# How an antibody Fv meets a Piscirickettsiaceae toxin

The starting design is an antibody Fv lying across a mostly helical surface of a toxin from Piscirickettsiaceae.

Target sequence: MREIVLTKEAENDLEKIARYTIENFGLVQAEKYYFGLSNAFDTLAQYPDLGLNCTSLKPDLSRFVYQYHTIYFTSDLCCLKVYRVLSQKQDPLRQFSE

Starting design: VH: EVQLLESGGGVVQPGGSLRLSCAASGFLFIFFTMNWVRQAPGRGLEWVSAISQANFAKYYADSVKGRFTISRDNSKNTLYLQMNSLRAEDTAVYYCAKKDSVEYDSDYGLAIKYWGQGTLVTVSS VL: DIVMTQSPLSLPVTPGEPASISCRSSQSLLDSDGINYLDWYLQKPGQSPQLLIYLASTRASGVPDRFSGSGSGTDFTLKISRVEAEDVGVYYCMQSFEYPYTFGQGTRLEIK

Predicted starting complex, target first:
């Protein structure tokens, strides 16, 4: 299974997700969502081809929808690199400006 | 109040193994990146490993990669460091440390802020 | 890995005088977000490290205003405007720009 690496932006995205879900759905639901999201990362590390190509945003970029969020990542033989975890309401074009 | 309490240190021979634990309280453990930092006697600080929120990602210093494994049990609010193939140069006090947001409304500013008291690991023949 | 180099490694200071510690990185710590990922820690004798300054220039909560951080890119400075006896210990810079995180060698500040 590939090692998972987060960008600084992805780490911040995860913190914001936690704050939002605790505030709006409470601690129990926030923990459940985080577990499910963590399992999605592990699945992609094992099977990155489950993602859909979105190379229009960035070369070799893939995306995978988990409930209300989309995971944006690249993969190679060693690593799954997660660039962003964006809500479905966010515009990915604005988030991936170089 | 954030509290971090390391345990599991001791004396072990080269090539041996130890498992360090860090009991965490006073915060919602699953939502924070946790770190191990070590300090050899009379020496400087060396970052060893981190595990992101939940269990999304794990990171290691080159000096320990392949020998040490960081993990967490979010239901027990406990951080672990499994240390295998121990060497004399691994002798150190091992600190558990919490990465935290240092400003309420900043998108940035996550820093290692809270530290435990440390647990001593001695690797000697 | 990013190499962090501190100078001086030993800093004897007369009480009430200023002190300055330099930290240099082998590559820029300034990210595209305009932020320098450089933190400063103090380890007092017999204690665990404590955060002093984060993101190059922001004081952590409870840190006296005689401590200040500055610098950008590869060159960073921690200043103490008037050293007090309680400031004795080892000062470390650490880069948080990328994993693995790395510390400088430490600067031991002593009262002479």
């Amino acid at each position: 299974m590939r090692e998972i690496v987060l960008t600084k932006e992805a780490e911040n995205d995860l913190e914001k997700i936690a704050r939002y879900t605790i505030e709006n759905f409470g601690l129990v639901q926030a923990e459940k969502y985080y577990f499910g999201l963590s399992n999605a990362f592990d699945t992609l590390a094992q099977y990155p081809d489950l993602g859909l190509n979105c190379t229009s945003l960035k070369p070799d970029l893939s995306r995978f929808v988990y409930q209300y969020h989309t995971i944006y990542f690249t993969s190679d033989l060693c690593c799954l690199k997660v660039y962003r975890v964006l809500s479905q309401k966010q515009d990915p074009l604005r988030q991936f400006s170089e | 109040e954030v509290q971090l309490l390391e345990s599991g240190g001791g004396v072990v021979q080269p090539g041996g193994s130890l498992r360090l634990s860090c009991a965490a309280s006073g915060f919602l453990f699953i939502f924070f990146t946790m770190n191990w930092v070590r300090q050899a006697p009379g020496r400087g600080l060396e970052w060893v490993s981190a595990i992101s929120q939940a269990n999304f990602a794990k990171y290691y210093a080159d000096s320990v990669k392949g020998r040490f494994t960081i993990s967490r049990d979010n239901s027990k609010n406990t951080l672990y460091l499994q240390m295998n193939s121990l060497r004399a140069e691994d002798t150190a006090v091992y600190y558990c440390a919490k990465k935290d947001s240092v400003e309420y409304d900043s998108d940035y500013g996550l820093a290692i802020k809270y530290w435990g008291q440390g647990t001593l690991v001695t690797v000697s023949s | 890995d990013i190499v962090m180099t501190q100078s001086p490694l030993s800093l004897p200071v007369t009480p009430g005088e200023p002190a300055s510690i330099s930290c240099r990185s082998s590559q820029s710590l300034l990210d595209s977000d305009g932020i320098n990922y450089l933190d400063w820690y103090l380890q007092k004798p017999g204690q665990s490290p404590q955060l002093l300054i984060y993101l190059a220039s922001t004081r952590a909560s409870g840190v006296p205003d005689r401590f200040s951080g500055s610098g950008s890119g590869t060159d960073f400075t921690l200043k103490i405007s008037r050293v007090e006896a309680e400031d004795v210990g080892v000062y470390y810079c650490m880069q948080s720009f990328e994993y693995p995180y790395t510390f400088g060698q430490g600067t031991r500040l002593e009262i002479k």

Binder residues are marked HC (heavy chain) or LC (light chain), and unmarked residues belong to the target. Numbering is sequential along each chain. All structures and binding outcomes here are computer predictions, not measurements.

HC Phe31 in CDR-H1 rests against the target's Ala18, Ile22, Leu27, Ala30, Glu31 and Tyr34, while HC Phe56 in CDR-H2 covers Leu14, Tyr34, Leu37, Ser38 and Phe41. HC Ala57 and HC Tyr59 follow the strand from Ile4 to Leu6. Salt bridges join HC Lys99 to Glu11, HC Asp107 to Lys16, and LC Asp31 to Lys8.

Each variant is made from, and compared with, the best design so far. Its substitutions are kept only if predicted binding improves.

## 1. HC Ala54Gly, LC Tyr99Phe

Problem: What happens with HC Ala54Gly in CDR-H2 and LC Tyr99Phe in CDR-L3?

Solution: Predicted binding is weaker. Glycine lacks the methyl group that rested on Tyr34, while either ring at LC 99 only grazes Glu11. The LC Asp31 salt bridge also disappears, though Lys8 gains a backbone hydrogen bond from LC Ser96. Either substitution could be responsible.

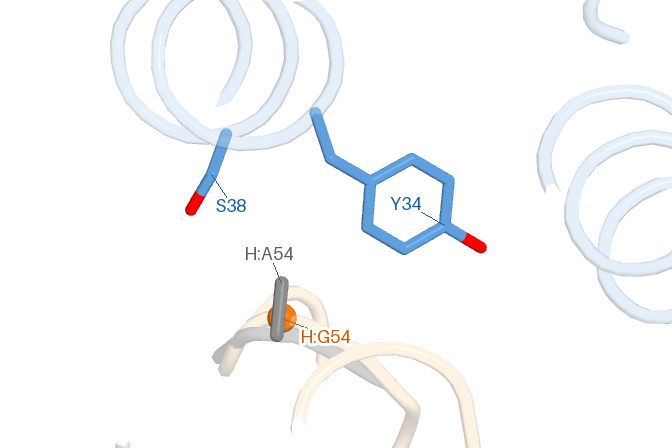
HC Ala54Gly near Tyr34 and Ser38, with the old side chain gray, the new one orange and target residues blue. Throughout, dashed lines are the polar contacts of just the one model drawn; some don't hold up in repeat predictions, and the text doesn't count them.

## 2. HC Ile30Tyr, HC Thr33Val, HC Asn55Lys

Problem: How does the design respond to HC Ile30Tyr and HC Thr33Val in CDR-H1, with HC Asn55Lys in CDR-H2?

Solution: Predicted binding is stronger, and all three are kept. The tyrosine lies against Glu31 and Tyr34, where isoleucine met Glu31 and Phe35. Valine trades a hydrogen bond to Glu11 for packing, and lysine hydrogen-bonds to Ser38 and pairs with Asp42. HC Val102 also gains backbone hydrogen bonds to Glu15 and Arg19. No substitution can take the credit alone.

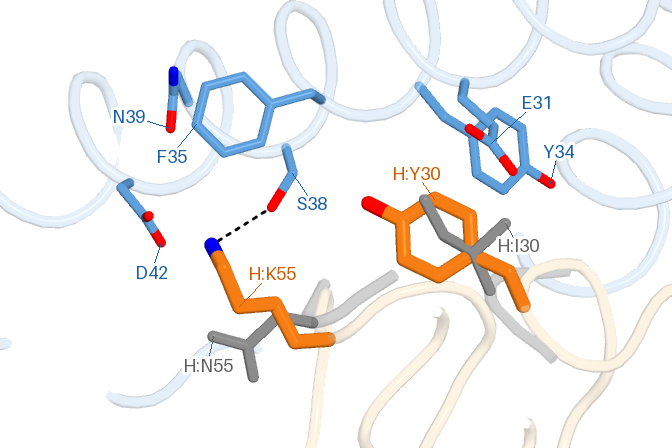
HC Ile30Tyr and HC Asn55Lys with Glu31, Tyr34, Phe35, Ser38 and Asp42.

## 3. HC Tyr108Arg, LC Phe97Tyr, LC Tyr99Gly

Problem: What follows from HC Tyr108Arg in CDR-H3, with LC Phe97Tyr and LC Tyr99Gly in CDR-L3?

Solution: They are predicted to impair binding greatly, and no reliable pose emerges. In the best design so far, HC Tyr108 brushes Asn12, the LC Phe97 backbone hydrogen-bonds to Lys8, and LC Tyr99 hydrogen-bonds to Glu11. Removing that last side chain is one possible cause.

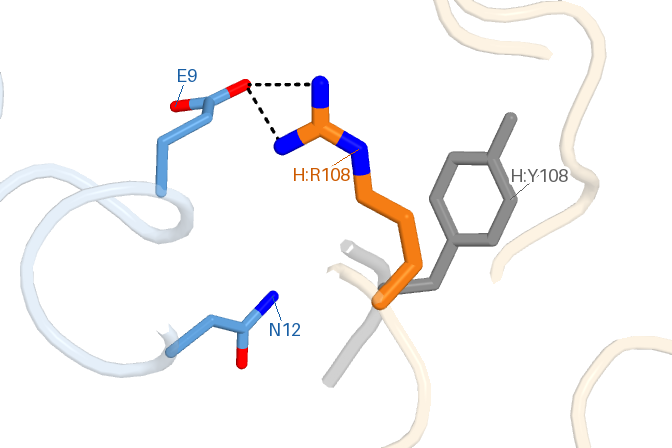
HC Tyr108Arg near Glu9 and Asn12.

## 4. HC Tyr30Ser, HC Phe31Leu

Problem: What do HC Tyr30Ser and HC Phe31Leu do in CDR-H1?

Solution: Predicted binding is much weaker, and the variant cannot be placed with confidence. The original rings cover the patch around Ile22, Glu31 and Tyr34, which smaller side chains probably fill less well.

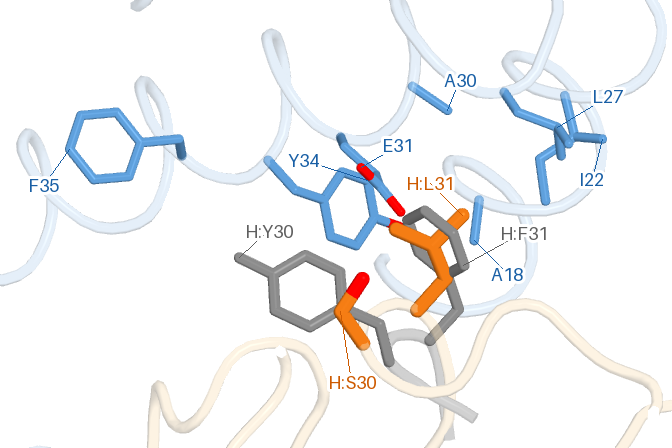
HC Tyr30Ser and HC Phe31Leu with Ala18, Ile22, Leu27, Glu31 and Tyr34.

## 5. LC Phe97Leu

Problem: How does LC Phe97Leu fare alone?

Solution: It is predicted to impair binding. The backbone hydrogen bond to Lys8 fades to a light touch, and HC Val102 loses its hold on Glu15 and Arg19. Leucine has the same backbone groups as phenylalanine, so the effect may come indirectly, through loop positioning.

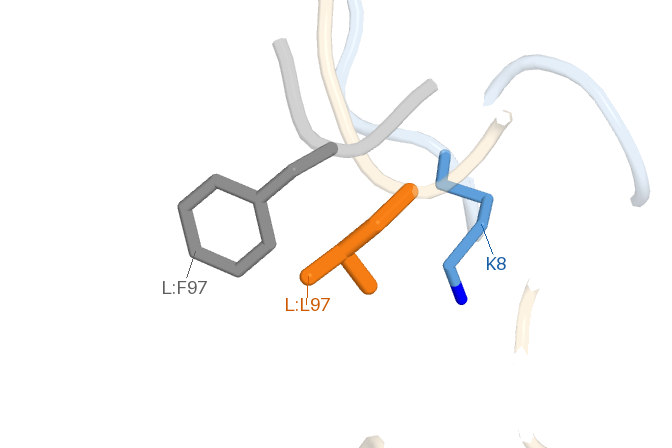
LC Phe97Leu beside Lys8.

## 6. HC Val102Asp

Problem: What would you expect from HC Val102Asp in CDR-H3?

Solution: Weaker binding is predicted. Valine nestles against Asn12 and Glu15 while its backbone bonds to Glu15 and Arg19, but aspartate makes no lasting contact. Its negative charge is plausibly repelled by Glu15.

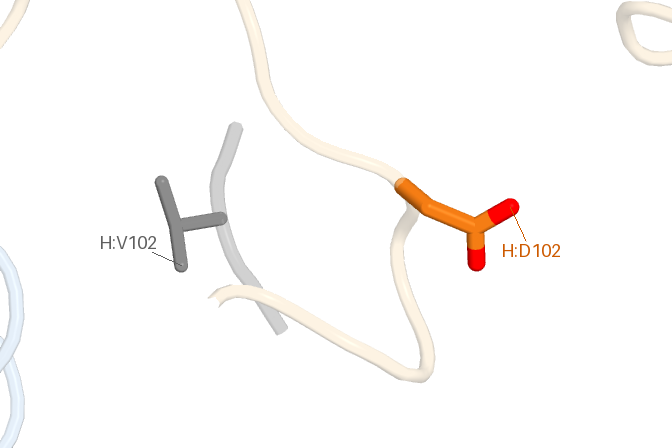
HC Val102Asp, with the old binder laid onto the new pose and no target residue close enough to draw.

## 7. HC Phe32Gly, HC Phe56Tyr, LC Phe97Ile

Problem: What comes of combining HC Phe32Gly in CDR-H1 with HC Phe56Tyr and LC Phe97Ile?

Solution: Predicted binding is far weaker, with no dependable pose. Glycine removes a ring that leaned on Glu15, tyrosine brings a hydroxyl to the largely nonpolar patch around Leu37 and Phe41, and isoleucine branches beside a backbone that bonded to Lys8. Any of these could contribute.

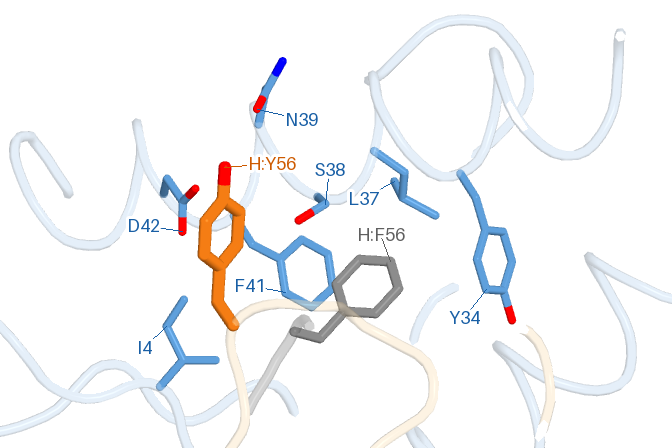
HC Phe56Tyr, laid onto the earlier design's pose, with Tyr34, Leu37, Ser38 and Phe41.

## 8. HC Ser101Pro, HC Gly109Phe

Problem: How does CDR-H3 take HC Ser101Pro and HC Gly109Phe?

Solution: The pair is predicted to improve binding and is carried forward. Proline gives up serine's hydrogen bond to Arg19 and settles on Glu15. Phenylalanine, like glycine, only skims Asn12. HC Leu110 gains packing against Glu11 and Glu15, while HC Val102 lets go of Glu15. Both substitutions restrict the backbone, so they may steady a useful loop shape.

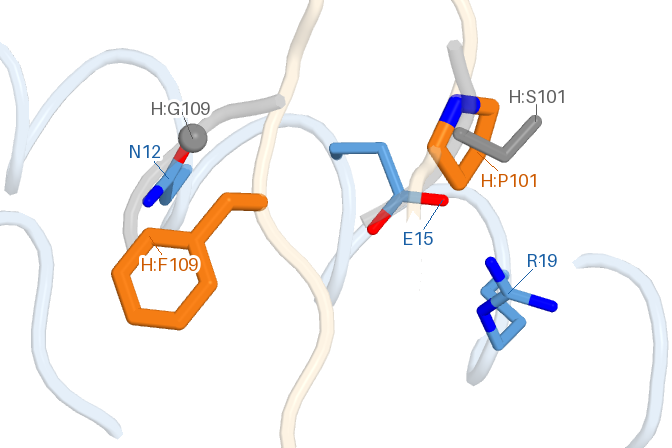
HC Ser101Pro and HC Gly109Phe with Asn12, Glu15 and Arg19.

## 9. HC Phe31Leu, HC Val33Pro, HC Pro101Ser

Problem: Where do HC Phe31Leu, HC Val33Pro and HC Pro101Ser lead?

Solution: They give much weaker predicted binding. Leucine retains only Ala18 and Tyr34 from the ring's broad footprint, and HC Leu28 leaves Leu27. The new proline still meets Glu11, and serine hydrogen-bonds to Glu15. Lost hydrophobic packing is a likely cause, though both proline changes could also reshape their loops.

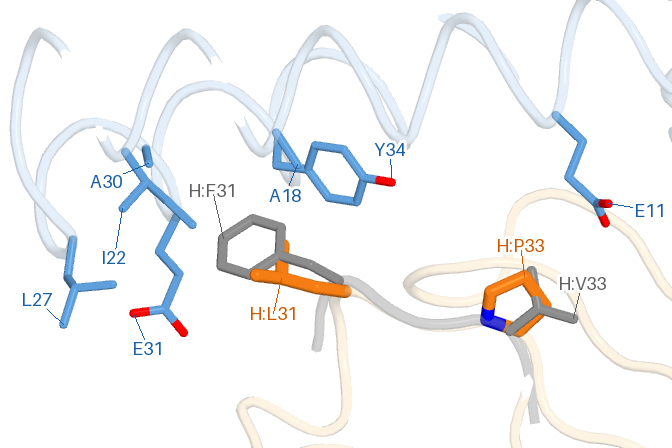
HC Phe31Leu and HC Val33Pro with Glu11, Ala18, Ile22, Leu27 and Tyr34.

## 10. HC Ala54Thr, LC Asp31Glu

Problem: What is the effect of HC Ala54Thr together with LC Asp31Glu in CDR-L1?

Solution: Binding is predicted to be far weaker, and the pose is uncertain. Beforehand, the alanine just reaches Tyr34, and the aspartate pairs with Lys8 close to Glu9. Threonine may crowd its site, or the longer glutamate may approach Glu9's like charge, but the contacts cannot settle this.

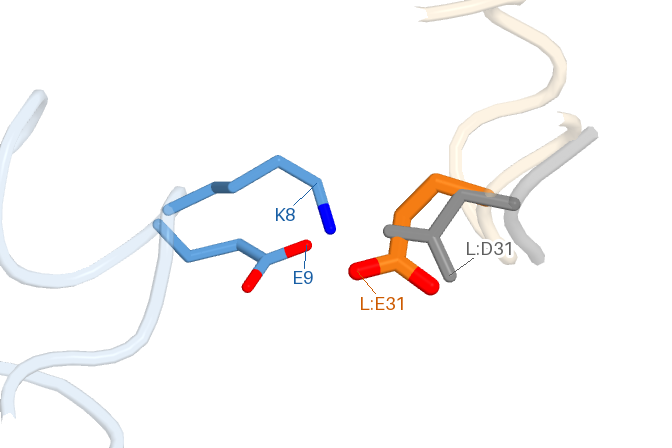
LC Asp31Glu, laid onto the earlier design's pose, near Lys8 and Glu9.

## 11. HC Pro101Leu, HC Tyr108Pro, LC Asp33Pro

Problem: What if HC Pro101Leu and HC Tyr108Pro in CDR-H3 accompany LC Asp33Pro in CDR-L1?

Solution: This variant is predicted to impair binding severely. Leucine makes only glancing contact with Glu15, where proline packed. HC Pro108 meets Lys16, and LC Pro33 removes a like charge near Glu9, but the salt bridges to Lys16 and Lys8 both vanish. Relocating prolines may bend the loops away from those pairings.

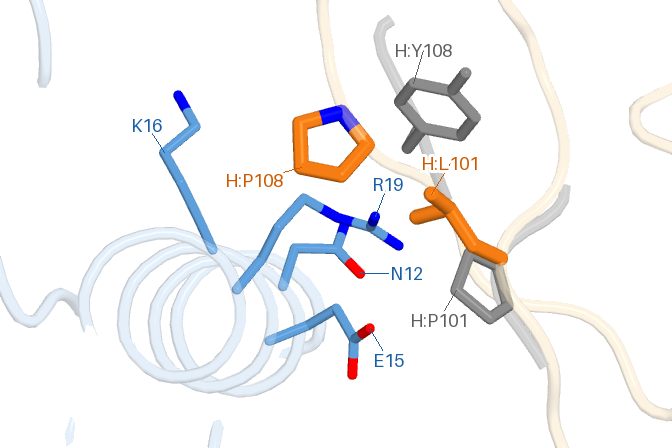
HC Pro101Leu and HC Tyr108Pro with Asn12, Glu15, Lys16 and Arg19.

## 12. HC Lys55Asn

Problem: What happens when HC Lys55Asn restores the starting residue?

Solution: Predicted binding is stronger, so asparagine stays. The salt bridge to Asp42 is lost and nothing steady replaces it, so the contacts do not explain the gain. Perhaps the bridge fails to repay the cost of ordering and desolvating lysine. The result suggests that variant 2 owed its advantage to its other substitutions.

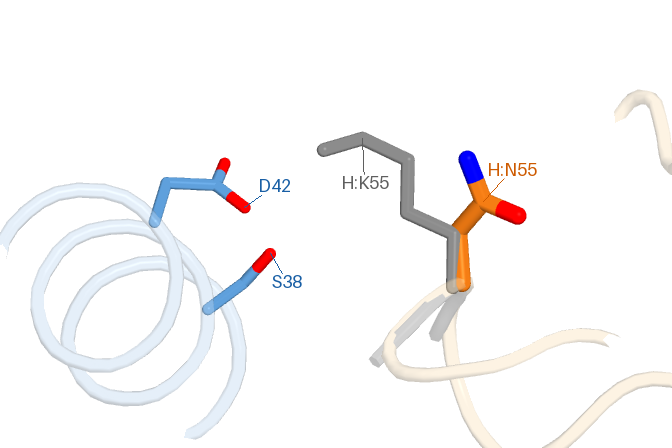
HC Lys55Asn near Ser38 and Asp42.

## 13. LC Ser32Thr

Problem: How does LC Ser32Thr in CDR-L1 compare?

Solution: Predicted binding is about the same, and serine stays. Either residue scarcely reaches Glu98, so the extra methyl group probably has little to act on. HC Ala57 loses contact with Ile4 at no evident cost.

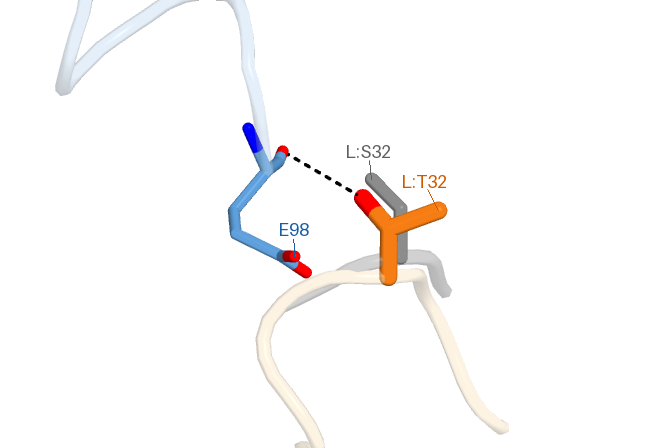
LC Ser32Thr beside Glu98.

## 14. HC Tyr30Ser, HC Phe31Met, LC Tyr37Asp

Problem: What results from HC Tyr30Ser and HC Phe31Met, plus LC Tyr37Asp in CDR-L1?

Solution: Much weaker binding is predicted. Serine gives up the packing against Glu31 and Tyr34, while methionine covers most of phenylalanine's patch but misses Leu27. Aspartate gains a salt bridge to Lys8, though LC Phe97 loses its hydrogen bond there. The new charge pair apparently cannot offset the losses.

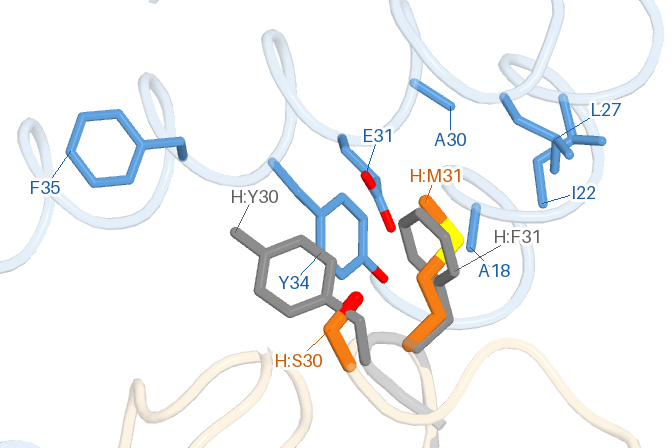
HC Tyr30Ser and HC Phe31Met with Ala18, Ile22, Leu27, Glu31 and Tyr34.

## 15. HC Phe56Val, LC Tyr99Phe

Problem: How do HC Phe56Val and LC Tyr99Phe act together?

Solution: Predicted binding is far weaker. Valine still meets Ser38 and Phe41 but no longer reaches Leu14, Tyr34 or Leu37, and neighboring HC Ala57 leaves Leu6. Without its hydroxyl, LC 99 loses the hydrogen bond to Glu11. Both the underfilled patch and the missing bond may matter.

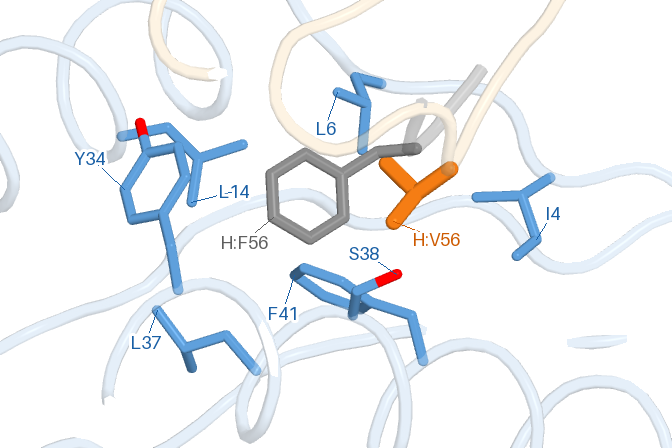
HC Phe56Val with Leu14, Tyr34, Leu37, Ser38 and Phe41.

## 16. HC Phe31Tyr, HC Ala57Leu, HC Leu110Ile

Problem: What do you predict for HC Phe31Tyr, HC Ala57Leu and HC Leu110Ile?

Solution: They are predicted to impair binding greatly, leaving no trustworthy pose. Tyrosine adds a hydroxyl at the Ala18 and Ile22 patch, leucine adds bulk where alanine met Ile4 and Leu6, and isoleucine shifts a branch beside Glu11 and Glu15. Crowding is plausible, but its source is unresolved.

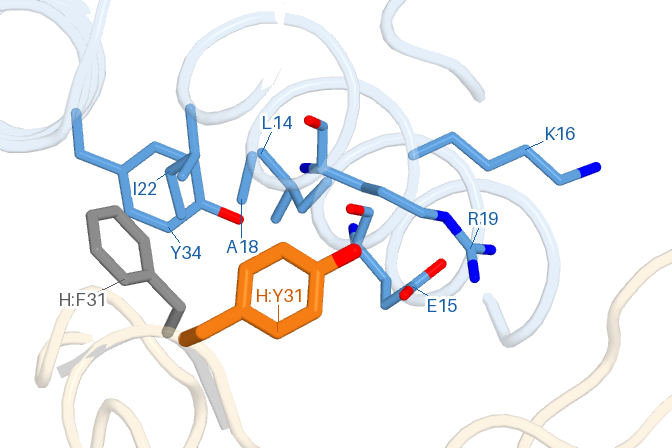
HC Phe31Tyr, laid onto the earlier design's pose, with Glu15, Ala18, Ile22 and Tyr34.

## 17. LC Phe97Leu

Problem: What does LC Phe97Leu do when made on the best design so far?

Solution: Predicted binding is essentially unchanged, and phenylalanine stays. As in variant 5, the backbone hydrogen bond to Lys8 goes, but now nothing is lost elsewhere. The earlier penalty may therefore have come from the accompanying loss of CDR-H3 contacts. A substitution's effect can depend on the design around it.

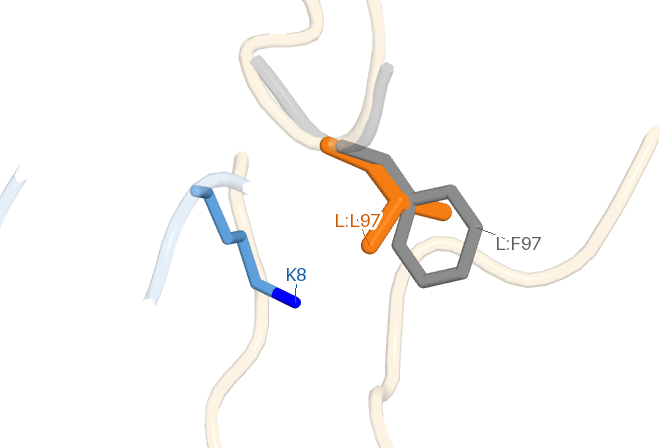
LC Phe97Leu next to Lys8.

## 18. HC Phe31Met, HC Phe56Trp

Problem: How does the design fare with HC Phe31Met and HC Phe56Trp?

Solution: Predicted binding is much weaker. Methionine holds only Ala18 and Ile22. Tryptophan adds a hydrogen bond to Ser38 but loses Leu37, and HC Ala57 leaves Ile4. Both replacements are hydrophobic, which suggests that shape matters too in at least one of these patches.

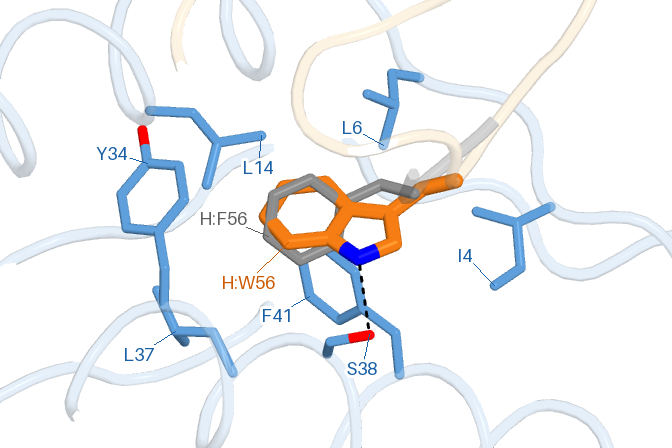
HC Phe56Trp with Ile4, Leu14, Tyr34, Leu37, Ser38 and Phe41.

## What the target wants from a binder

The best design overall is variant 12, with far stronger predicted binding than the start and a confidently modelled interface. It carries HC Ile30Tyr, HC Thr33Val, HC Ser101Pro and HC Gly109Phe.

Final design: VH: EVQLLESGGGVVQPGGSLRLSCAASGFLFYFFVMNWVRQAPGRGLEWVSAISQANFAKYYADSVKGRFTISRDNSKNTLYLQMNSLRAEDTAVYYCAKKDPVEYDSDYFLAIKYWGQGTLVTVSS VL: DIVMTQSPLSLPVTPGEPASISCRSSQSLLDSDGINYLDWYLQKPGQSPQLLIYLASTRASGVPDRFSGSGSGTDFTLKISRVEAEDVGVYYCMQSFEYPYTFGQGTRLEIK

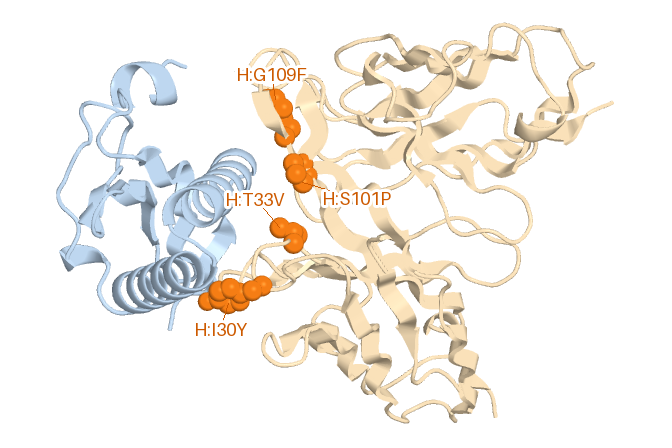
The final complex, with the target pale blue, the binder pale orange and side chains that differ from the start as orange spheres.

The predictions favor phenylalanine at HC 31 and HC 56, filling the hydrophobic patches that flank Tyr34, supported by tyrosine at HC 30. Every variant replacing either phenylalanine has much weaker predicted binding, although each carries more than one substitution. Alongside, small HC Ala57 and aromatic HC Tyr59 hold the target's strand.

Around Glu11 and Glu15, the favored design packs with HC Val33, HC Pro101 and HC Leu110, in a CDR-H3 setting that also includes HC Phe109. It keeps complementary charges at HC Lys99, HC Asp107 and LC Asp31, and the LC Tyr99 hydroxyl for Glu11.

The predictions argue against aspartate at HC 102 and prefer asparagine to lysine at HC 55. Less directly, they discourage resizing the aromatic anchors, replacing HC Ala54 or relocating loop prolines. An added salt bridge or hydrogen bond is not enough to improve predicted binding in the variants that give up aromatic packing on the patches around Tyr34.